Side-chain swaps in a minibinder against a Streptomyces iranensis RICIN domain-containing protein

The site on the RICIN domain-containing protein of Streptomyces iranensis posed a problem of mixed chemistry. Polar loops bearing asparagine and histidine lay among nonpolar proline, leucine, methionine and isoleucine side chains. A binder covering such a surface has to bury the nonpolar groups while compensating the polar ones for the water they lose. All structures and binding effects described here came from computational prediction, and none from experiment.

Target sequence: MSHKLKWTLRVNLAAVITATTTVGLFASDASAANNTFIRNLSYNQCIASLNNHAGLTAKYCRSGNPLHLWDRRGATIRMAHTNICLDSNSAGDVYIRGCNGGKYQKWTYPAGNYVRNAKTGKYLTQHGPAIEAWGGKSNAGKWKFSGGN

Starting 63-residue binder: MTEKEKDEVIELAFALLNRPVSEEEKEKLKKNPELVKKLSEAMKTPNDLKELQEKIRELLKKY

A model of the two together, with the target as the first chain:
Amino acid sequence: MSHKLKWTLRVNLAAVITATTTVGLFASDASAANNTFIRNLSYNQCIASLNNHAGLTAKYCRSGNPLHLWDRRGATIRMAHTNICLDSNSAGDVYIRGCNGGKYQKWTYPAGNYVRNAKTGKYLTQHGPAIEAWGGKSNAGKWKFSGGN
Amino acid sequence: MTEKEKDEVIELAFALLNRPVSEEEKEKLKKNPELVKKLSEAMKTPNDLKELQEKIRELLKKY
């Protein structure tokens, strides 16, 4: 899915070329990653949804387990194939909830493999089996979106 | 939907109900394209996991 191109401008003499328009077509999903693990780089474990609505846990990554798989869509991170979003709150809890468009469900990706909540500025972080949003950068807050089915 | 996407939707449906699904069962379910379509739609509609699980149970029961 969605978003892609560029321009070259020449001065003096040369004509130019290429209009590269990516705007509006797929702008919201410039870095979409479908059906992948979210793997902690310190612990080599994956964020897994539970088959209830209570929360998330870290587990060793399992190919073919759909509860370990996530879609990155624009600023949201969703259980794969769903509109159920990774969510957070001011206390730094991290859980899943139906996607609502709010900034607590929006995440940014600062350099260094971090995942940062757009509302709180806290970082997605693994502490043992717990997944939470923590106020500082740490090795336990470094993630990779790759692998999966 | 591709065959892979159908498989993924079926596998997710059963995982959400904490039930295994065999390759034979997946092939049987894929022979009902309306069921697979309805499961895929259900994945995109509810705003919570419990509601999704109940919808999946309803759809599988109609079989």
């Amino acid at each position: 899915m969605s978003h892609k191109l560029k321009w070259t401008l020449r001065v003096n003499l040369a004509a130019v070329i290429t209009a590269t328009t990516t705007v509006g077509l797929f702008a919201s999903d410039a870095s979409a990653a479908n059906n992948t693990f979210i793997r902690n780089l310190s612990y080599n474990q994956c964020i897994a949804s539970l088959n209830n609505h209570a929360g998330l846990t870290a587990k060793y990554c399992r190919s073919g387990n759909p509860l370990h798989l996530w879609d990155r869509r624009g600023a949201t991170i969703r259980m794969a194939h769903t509109n159920i979003c990774l969510d957070s709150n001011s206390a730094g809890d991290v859980y899943i909830r139906g996607c609502n468009g709010g900034k607590y469900q929006k995440w940014t990706y600062p350099a260094g493999n971090y995942v940062r909540n757009a509302k709180t500025g806290k970082y997605l972080t693994q502490h043992g089996p717990a997944i939470e949003a923590w106020g500082g950068k740490s090795n336990a807050g470094k993630w990779k979106f790759s692998g999966g089915n | 939907m591709t065959e892979k996407e159908k498989d993924e939707v079926i596998e997710l449906a059963f995982a959400l109900l904490n039930r295994p699904v065999s390759e034979e069962e997946k092939e049987k379910l894929k022979k009902n394209p309306e069921l697979v379509k309805k499961l895929s739609e259900a994945m995109k509609t509810p705003n919570d996991l419990k509601e999704l699980q109940e919808k999946i149970r309803e759809l599988l029961k109609k079989y």

The starting binder met the target through helices 1, 3 and 4 and the loop preceding helix 4. Each mutant was built on the best design so far, called the template, and compared with it. All swaps were in the binder.

Mutant 1. The helix 1 pair p.Glu11Tyr/p.Leu12Tyr was predicted to bind worse. In the template, Leu12 rested against target Pro66, which Glu11 only grazed. The mutant could not be placed reliably, so its contacts were unknown. Adjacent aromatic rings may have been too bulky here, but neither swap was tested alone.

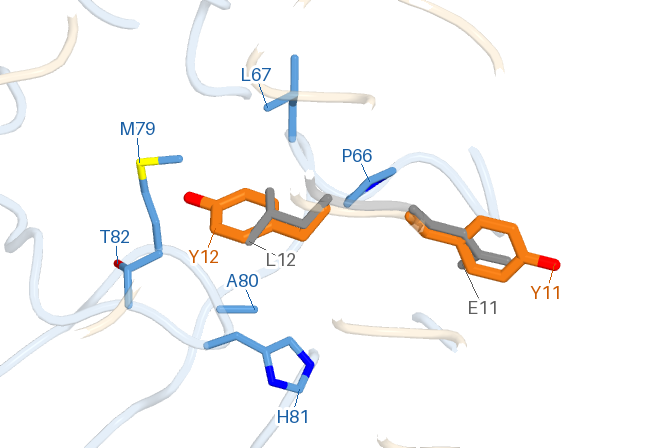
Swaps p.Glu11Tyr/p.Leu12Tyr overlaid on the template's pose near target Pro66, Leu67 and His81, with old side chains gray, new ones orange and target residues blue. Dashes in these pictures mark polar contacts in a single prediction; only those that persist from model to model count as bonds in the text.

Mutant 2. With p.Glu8Phe/p.Glu11Ala/p.Leu16Lys, all in helix 1, predicted affinity was lower. Glu8 had hydrogen-bonded to target Asn35 and His81, which phenylalanine's side chain cannot do. Leu16 had lightly touched target Asn51, Leu67 and Met79, a partly nonpolar setting for a new charge. No dependable binding geometry emerged, and the swaps' effects could not be separated.

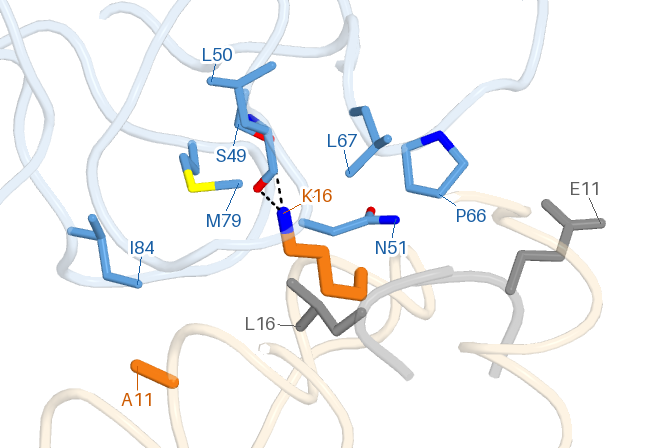
Swaps p.Glu11Ala/p.Leu16Lys with target Asn51, Pro66, Leu67 and Met79.

Mutant 3. Combining p.Ala15Gln/p.Leu49Val left predicted affinity about the same. In helix 1, Ala15 had touched target Pro66 and Leu67; glutamine kept Leu67 and added a backbone hydrogen bond with target Asn51, while binder Glu11 settled against Pro66. In helix 4, valine contacted target Ile96 where leucine had met Asn51 and His53. Contacts appeared to have been traded evenly, and the template was retained.

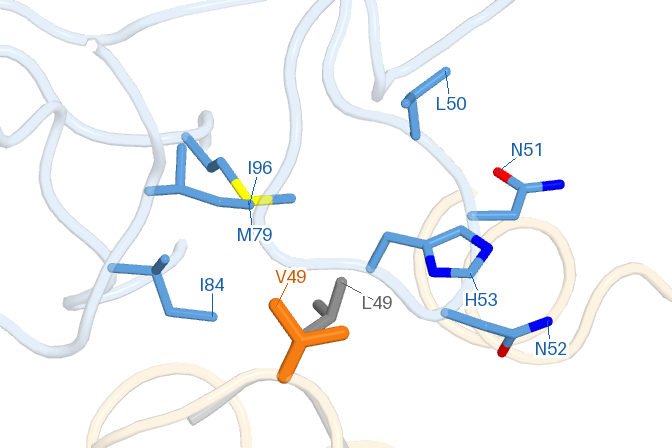
Swap p.Leu49Val with target Asn51, His53, Ile84 and Ile96.

Mutant 4. The helix 3 swap p.Lys44Arg was expected to reduce affinity. Lys44 had formed a backbone hydrogen bond with target Asn83, and the mutant's placement was uncertain. Arginine preserves both the positive charge and the backbone groups, so the contacts offered no clear explanation.

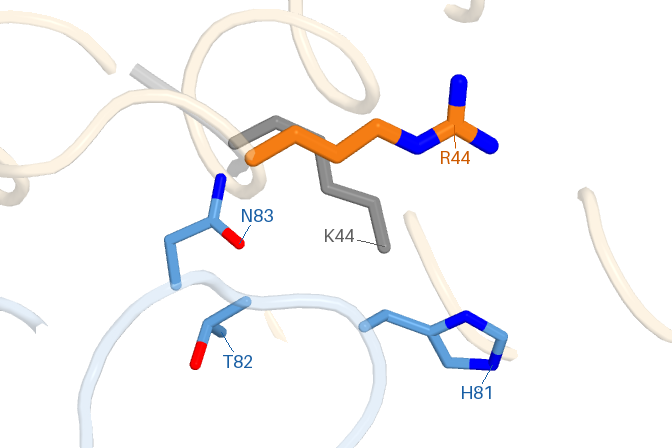
Swap p.Lys44Arg beside target His81, Thr82 and Asn83.

Mutant 5. On its own, p.Leu12Asn in helix 1 underperformed in silico. It replaced the leucine lying on target Pro66 with a small polar amide, and no reliable complex was obtained. Proline's ring offers an amide no hydrogen-bond partner, suggesting that this position needed nonpolar bulk.

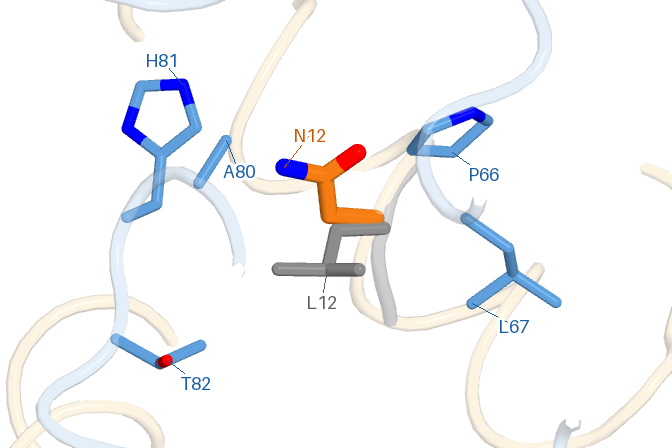
Swap p.Leu12Asn overlaid on the template's pose near target Pro66, Leu67 and Ala80.

Mutant 6. The pair p.Val21Leu/p.Gln53Arg was predicted to bind better and became the template. Loop position 21 made no lasting target contact with either side chain. In helix 4, Gln53 had hydrogen-bonded to the backbone of target Asn51; arginine, longer and richer in donors, kept that bond and also engaged the Asn51 side chain. Binder Leu16 gained a backbone hydrogen bond with Asn51, while Met43 lost its backbone bond to target Asn83 and Leu49 left target His53. Arginine was the likelier contributor, though it was not isolated.

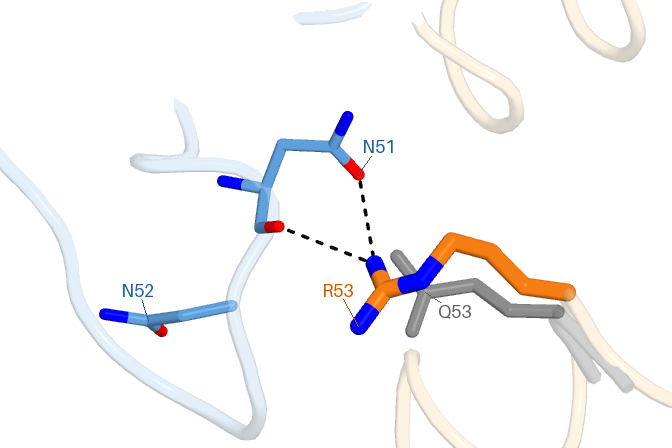
Swap p.Gln53Arg with target Asn51 and Asn52.

Mutant 7. Predicted affinity was far lower for p.Leu12Gln/p.Lys44Glu. Leu12 had covered target Pro66, and Lys44 had lain against target Asn83, bonding to it through the backbone, near the like charge of target Arg73. Glutamate might have been expected to relieve that repulsion, yet the mutant found no convincing fit. Another amide at position 12 was a plausible cause, although glutamate may have shared the blame.

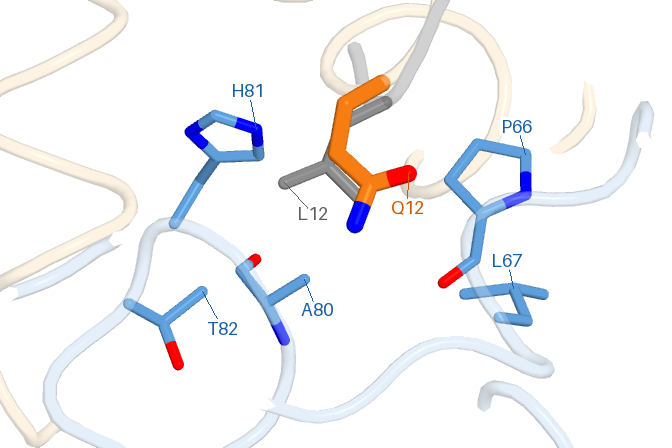
Swap p.Leu12Gln overlaid on the template's pose near target Pro66, Leu67 and Ala80.

Mutant 8. The triple p.Glu8Gly/p.Lys44Glu/p.Leu49Val was predicted to bind far more weakly, and its position on the target was unresolved. Glycine removed the side chain that hydrogen-bonded to target His81 and may have loosened helix 1. Glutamate reversed the charge beside target Asn83, and valine shortened a leucine touching target Asn51, Asn52, Met79 and Ile96. Valine had been tolerated in mutant 3, which cast more suspicion on the other swaps.

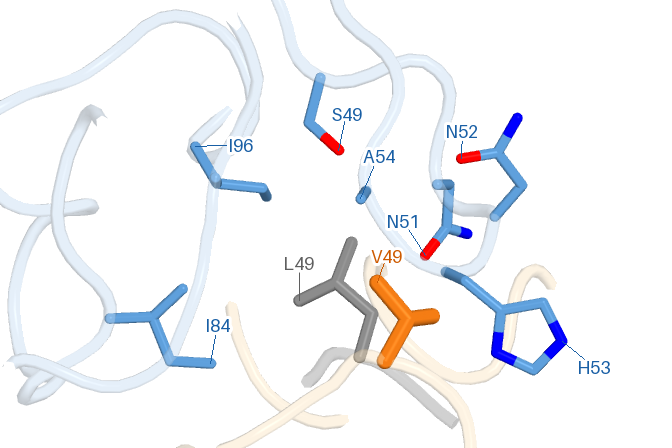
Swap p.Leu49Val overlaid on the template's pose near target Asn51, Asn52 and Ile96.

Mutant 9. Introducing p.Glu8Leu in helix 1 made no appreciable difference to predicted affinity. Leucine gave up glutamate's hydrogen bond to target His81 but still lay against that residue, and binder Met43 regained its backbone bond with target Asn83. These changes may have balanced, and Glu8 stayed in the template.

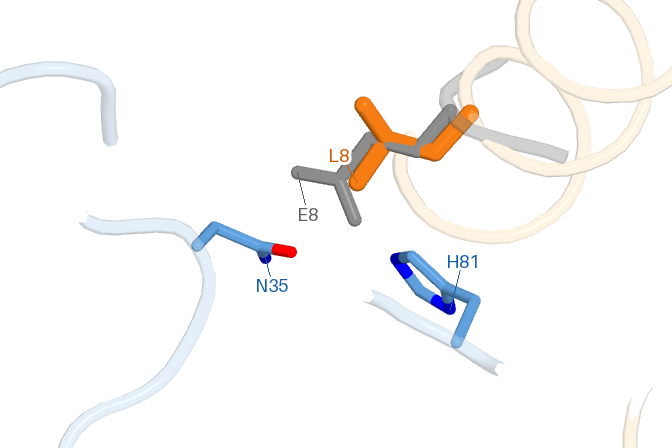
Swap p.Glu8Leu with target Asn35 and His81.

Mutant 10. The helix 1 swap p.Leu12Met was predicted to bind far more tightly and was carried forward. Methionine kept leucine's contact with target Pro66 and also reached target Met79. Binder Glu8 closed against target Asn35, and binder Met43 and Lys44 against target His81, although Lys44 lost its backbone bond with target Asn83. A flexible, unbranched, nonpolar chain probably filled this patch better and let its neighbours settle, consistent with the poorer predictions for the ring and amides.

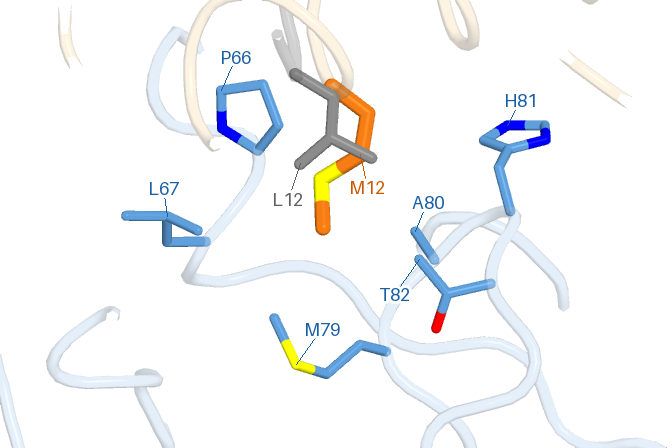
Swap p.Leu12Met with target Pro66, Met79, Ala80 and His81.

Mutant 11. Together, p.Glu25Ile/p.Lys44Arg/p.Lys50Pro outperformed the template in silico and replaced it. Positions 25 in helix 2 and 50 in helix 4 had no persistent target contact before or after. Arg44 stayed against target His81 and near target Arg73, but lacked lysine's contact with target Thr82. The contacts did not explain the gain. Proline near the start of helix 4 could have stiffened the binder, but this remained conjecture.

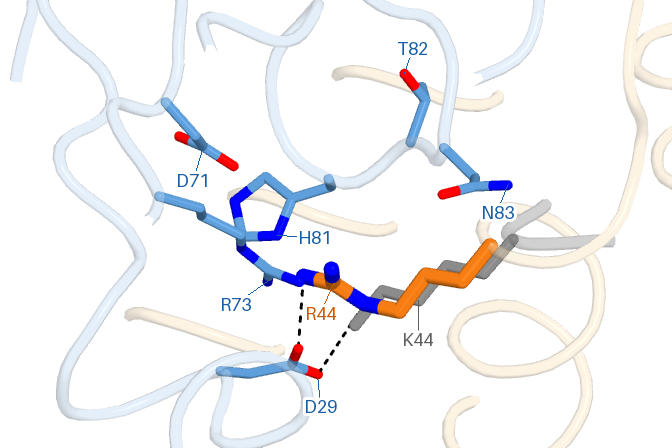
Swap p.Lys44Arg with target Arg73, His81, Thr82 and Asn83.

Mutant 12. Repeated on this template, p.Glu8Leu was predicted to bind far worse. Glu8 now nestled against both target Asn35 and His81 and hydrogen-bonded to each, whereas leucine only brushed them. Binder Ala15 left target Pro66, and binder Leu16 and Arg53 lost hydrogen bonds with target Asn51. New contacts from binder Asn18 to target Asn51 and binder Leu52 to target Ile84 apparently did not compensate. The contrast with mutant 9 suggested that glutamate mattered more when it bridged both polar partners.

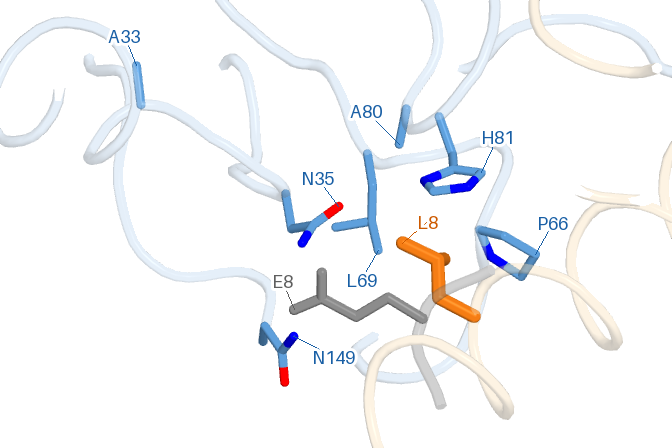
Swap p.Glu8Leu with target Asn35, Pro66, Leu69 and His81.

Mutant 13. The helix 1 swap p.Leu16Ile was expected to reduce affinity sharply. Leu16 had made a backbone hydrogen bond with target Asn51, but isoleucine only skimmed Asn51 and Thr82. Binder Arg53 lost its close fit against Asn51, and Arg44 exchanged contact with target His81 for a backbone bond with Asn83. Branching next to the backbone, which suits helices less well, may have shifted this part of the interface.

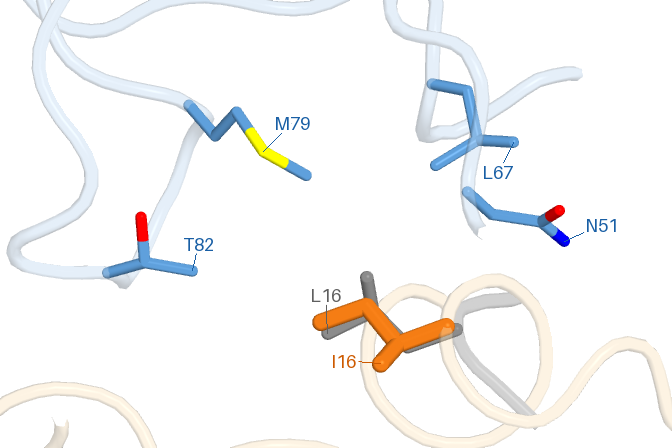
Swap p.Leu16Ile with target Asn51, Leu67, Met79 and Thr82.

Mutant 14. With p.Met43Thr in helix 3, predicted affinity was much lower. Methionine had lain against target His81. Threonine instead hydrogen-bonded to the His81 backbone and made a backbone-to-backbone bond with target Asn83, while binder Pro50 reached target His53. The added bonds seemed a poor exchange for a long nonpolar side chain covering the histidine.

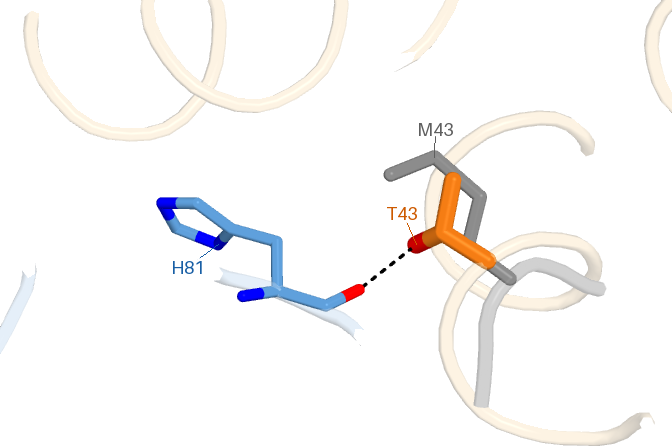
Swap p.Met43Thr beside target His81.

Mutant 15. The helix 4 swap p.Pro50Val performed about like the template in silico and was not kept. Neither residue held a stable target contact, although binder Arg53 fitted less closely against target Asn51. This argued against proline's rigidity being essential to the predicted gain in mutant 11.

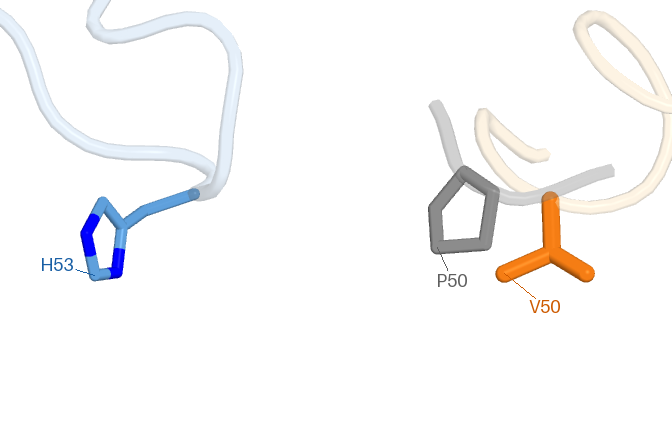
Swap p.Pro50Val near target His53.

Mutant 16. The pair p.Met12Ala/p.Pro50Gly was predicted to bind more weakly. Met12 had spanned target Pro66 and Ala80, whereas alanine met target His81 instead. Position 50 remained free of steady contact. Backbone bonds from binder Leu16 to target Asn51 and binder Asn47 to target Gly98 disappeared. Uncovering the nonpolar patch was the likelier cause, though glycine may also have weakened helix 4.

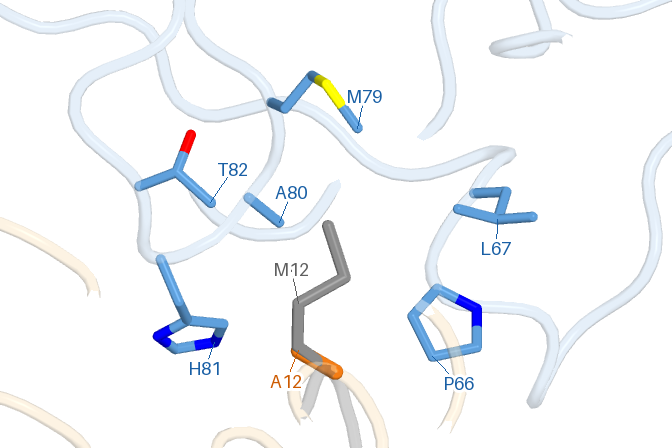
Swap p.Met12Ala with target Pro66, Met79, Ala80 and His81.

Mutant 17. The reversion p.Arg44Lys in helix 3 left predicted affinity essentially unchanged. Both residues touched target His81 and sat near target Arg73, and lysine also reached target Thr82. Arginine remained in the template, but it was unlikely to have driven the predicted gain in mutant 11. Its penalty in mutant 4 evidently depended on the surrounding design.

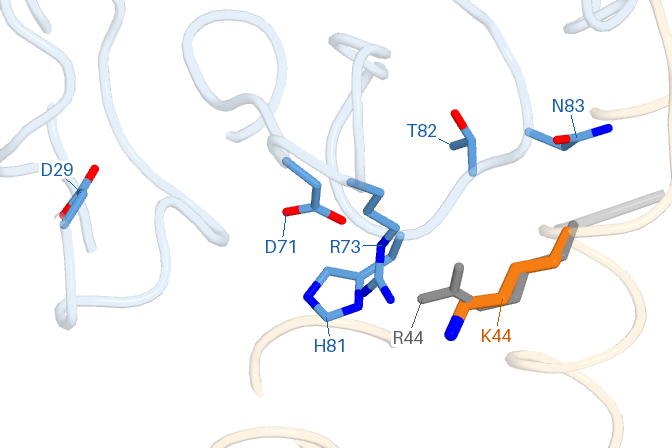
Swap p.Arg44Lys with target Arg73, His81, Thr82 and Asn83.

Mutant 18. In the loop before helix 4, p.Pro46Arg was expected to enhance affinity and was adopted. Both side chains made only glancing contact with target Asn83 and Ile84, but the neighbours rearranged. Binder Thr45 gained a backbone bond with target Asn83, Leu49 settled on target Ile84, and Asn47 traded its backbone bond with target Gly98 for a hydrogen bond to the Cys99 backbone. Binder Leu16 lost its bond with target Asn51, and Arg44 left target His81. Removing proline's constraint may have let the loop seat better.

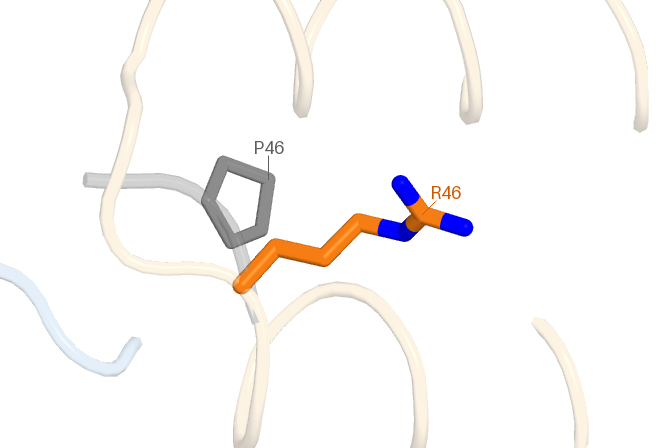
Swap p.Pro46Arg, with no target residue close enough to be drawn.

Mutant 19. The helix 4 pair p.Leu49Lys/p.Arg53Lys was predicted to bind much worse, with no trustworthy arrangement on the target. Leu49 had rested on target Ile84, while Arg53 lay along target Asn52 and hydrogen-bonded to it. One lysine would bring charge to a nonpolar contact, and the other would lack arginine's broad, flat donor group. Either could have been responsible.

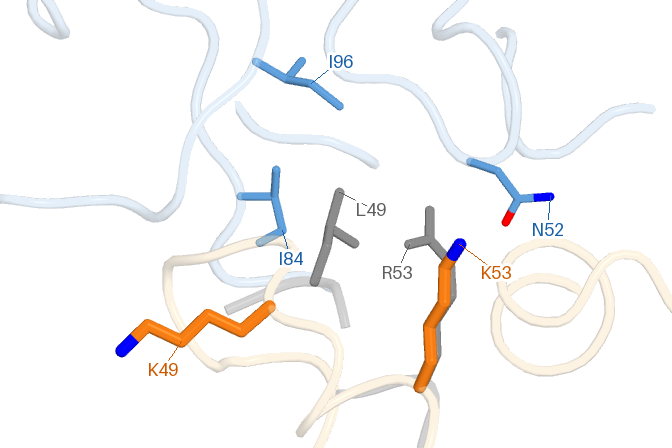
Swaps p.Leu49Lys/p.Arg53Lys overlaid on the template's pose near target Asn52, Ile84 and Ile96.

The best design overall was mutant 18, carrying p.Leu12Met/p.Val21Leu/p.Glu25Ile/p.Lys44Arg/p.Pro46Arg/p.Lys50Pro/p.Gln53Arg. It was predicted to bind far better than the starting binder, with a confidently modelled interface.

Final sequence: MTEKEKDEVIEMAFALLNRPLSEEIKEKLKKNPELVKKLSEAMRTRNDLPELREKIRELLKKY

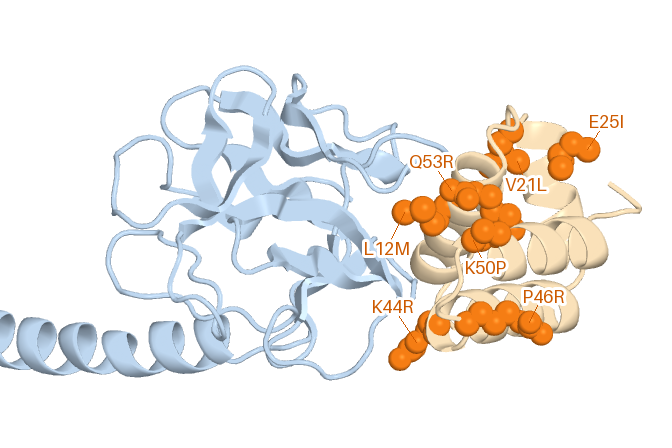
The final complex, with the target pale blue, the binder pale orange and side chains differing from the start as orange spheres.

For this target, the predictions favored nonpolar cover flanked by well-placed polar groups. In helix 1, they favored flexible methionine at position 12 over target Pro66 and Ala80, glutamate at 8 bridging target Asn35 and His81, and leucine over isoleucine at 16. Binder Ala15 completed the cover of target Pro66 and Leu67. Helix 3 did best with long, nonpolar Met43 against target His81, while position 44 eventually accepted either lysine or arginine. The following loop did better with arginine than proline at 46, letting its neighbours bond to target Asn83 and Cys99. In helix 4, the preferred designs had a nonpolar residue at 49 near target Ile84 and Ile96, and arginine at 53 bonding to target Asn51 or Asn52.

The predictions disfavored asparagine at binder position 12, isoleucine at 16, threonine at 43, and removing Glu8 where it held both partners. Tyrosine, glutamine or alanine at 12, glutamate at 44, and lysine at 16, 49 or 53 appeared only in combinations, so the case against them was less direct. Extra hydrogen bonds did not guarantee higher predicted affinity, and a swap tolerated on one template could be costly on another.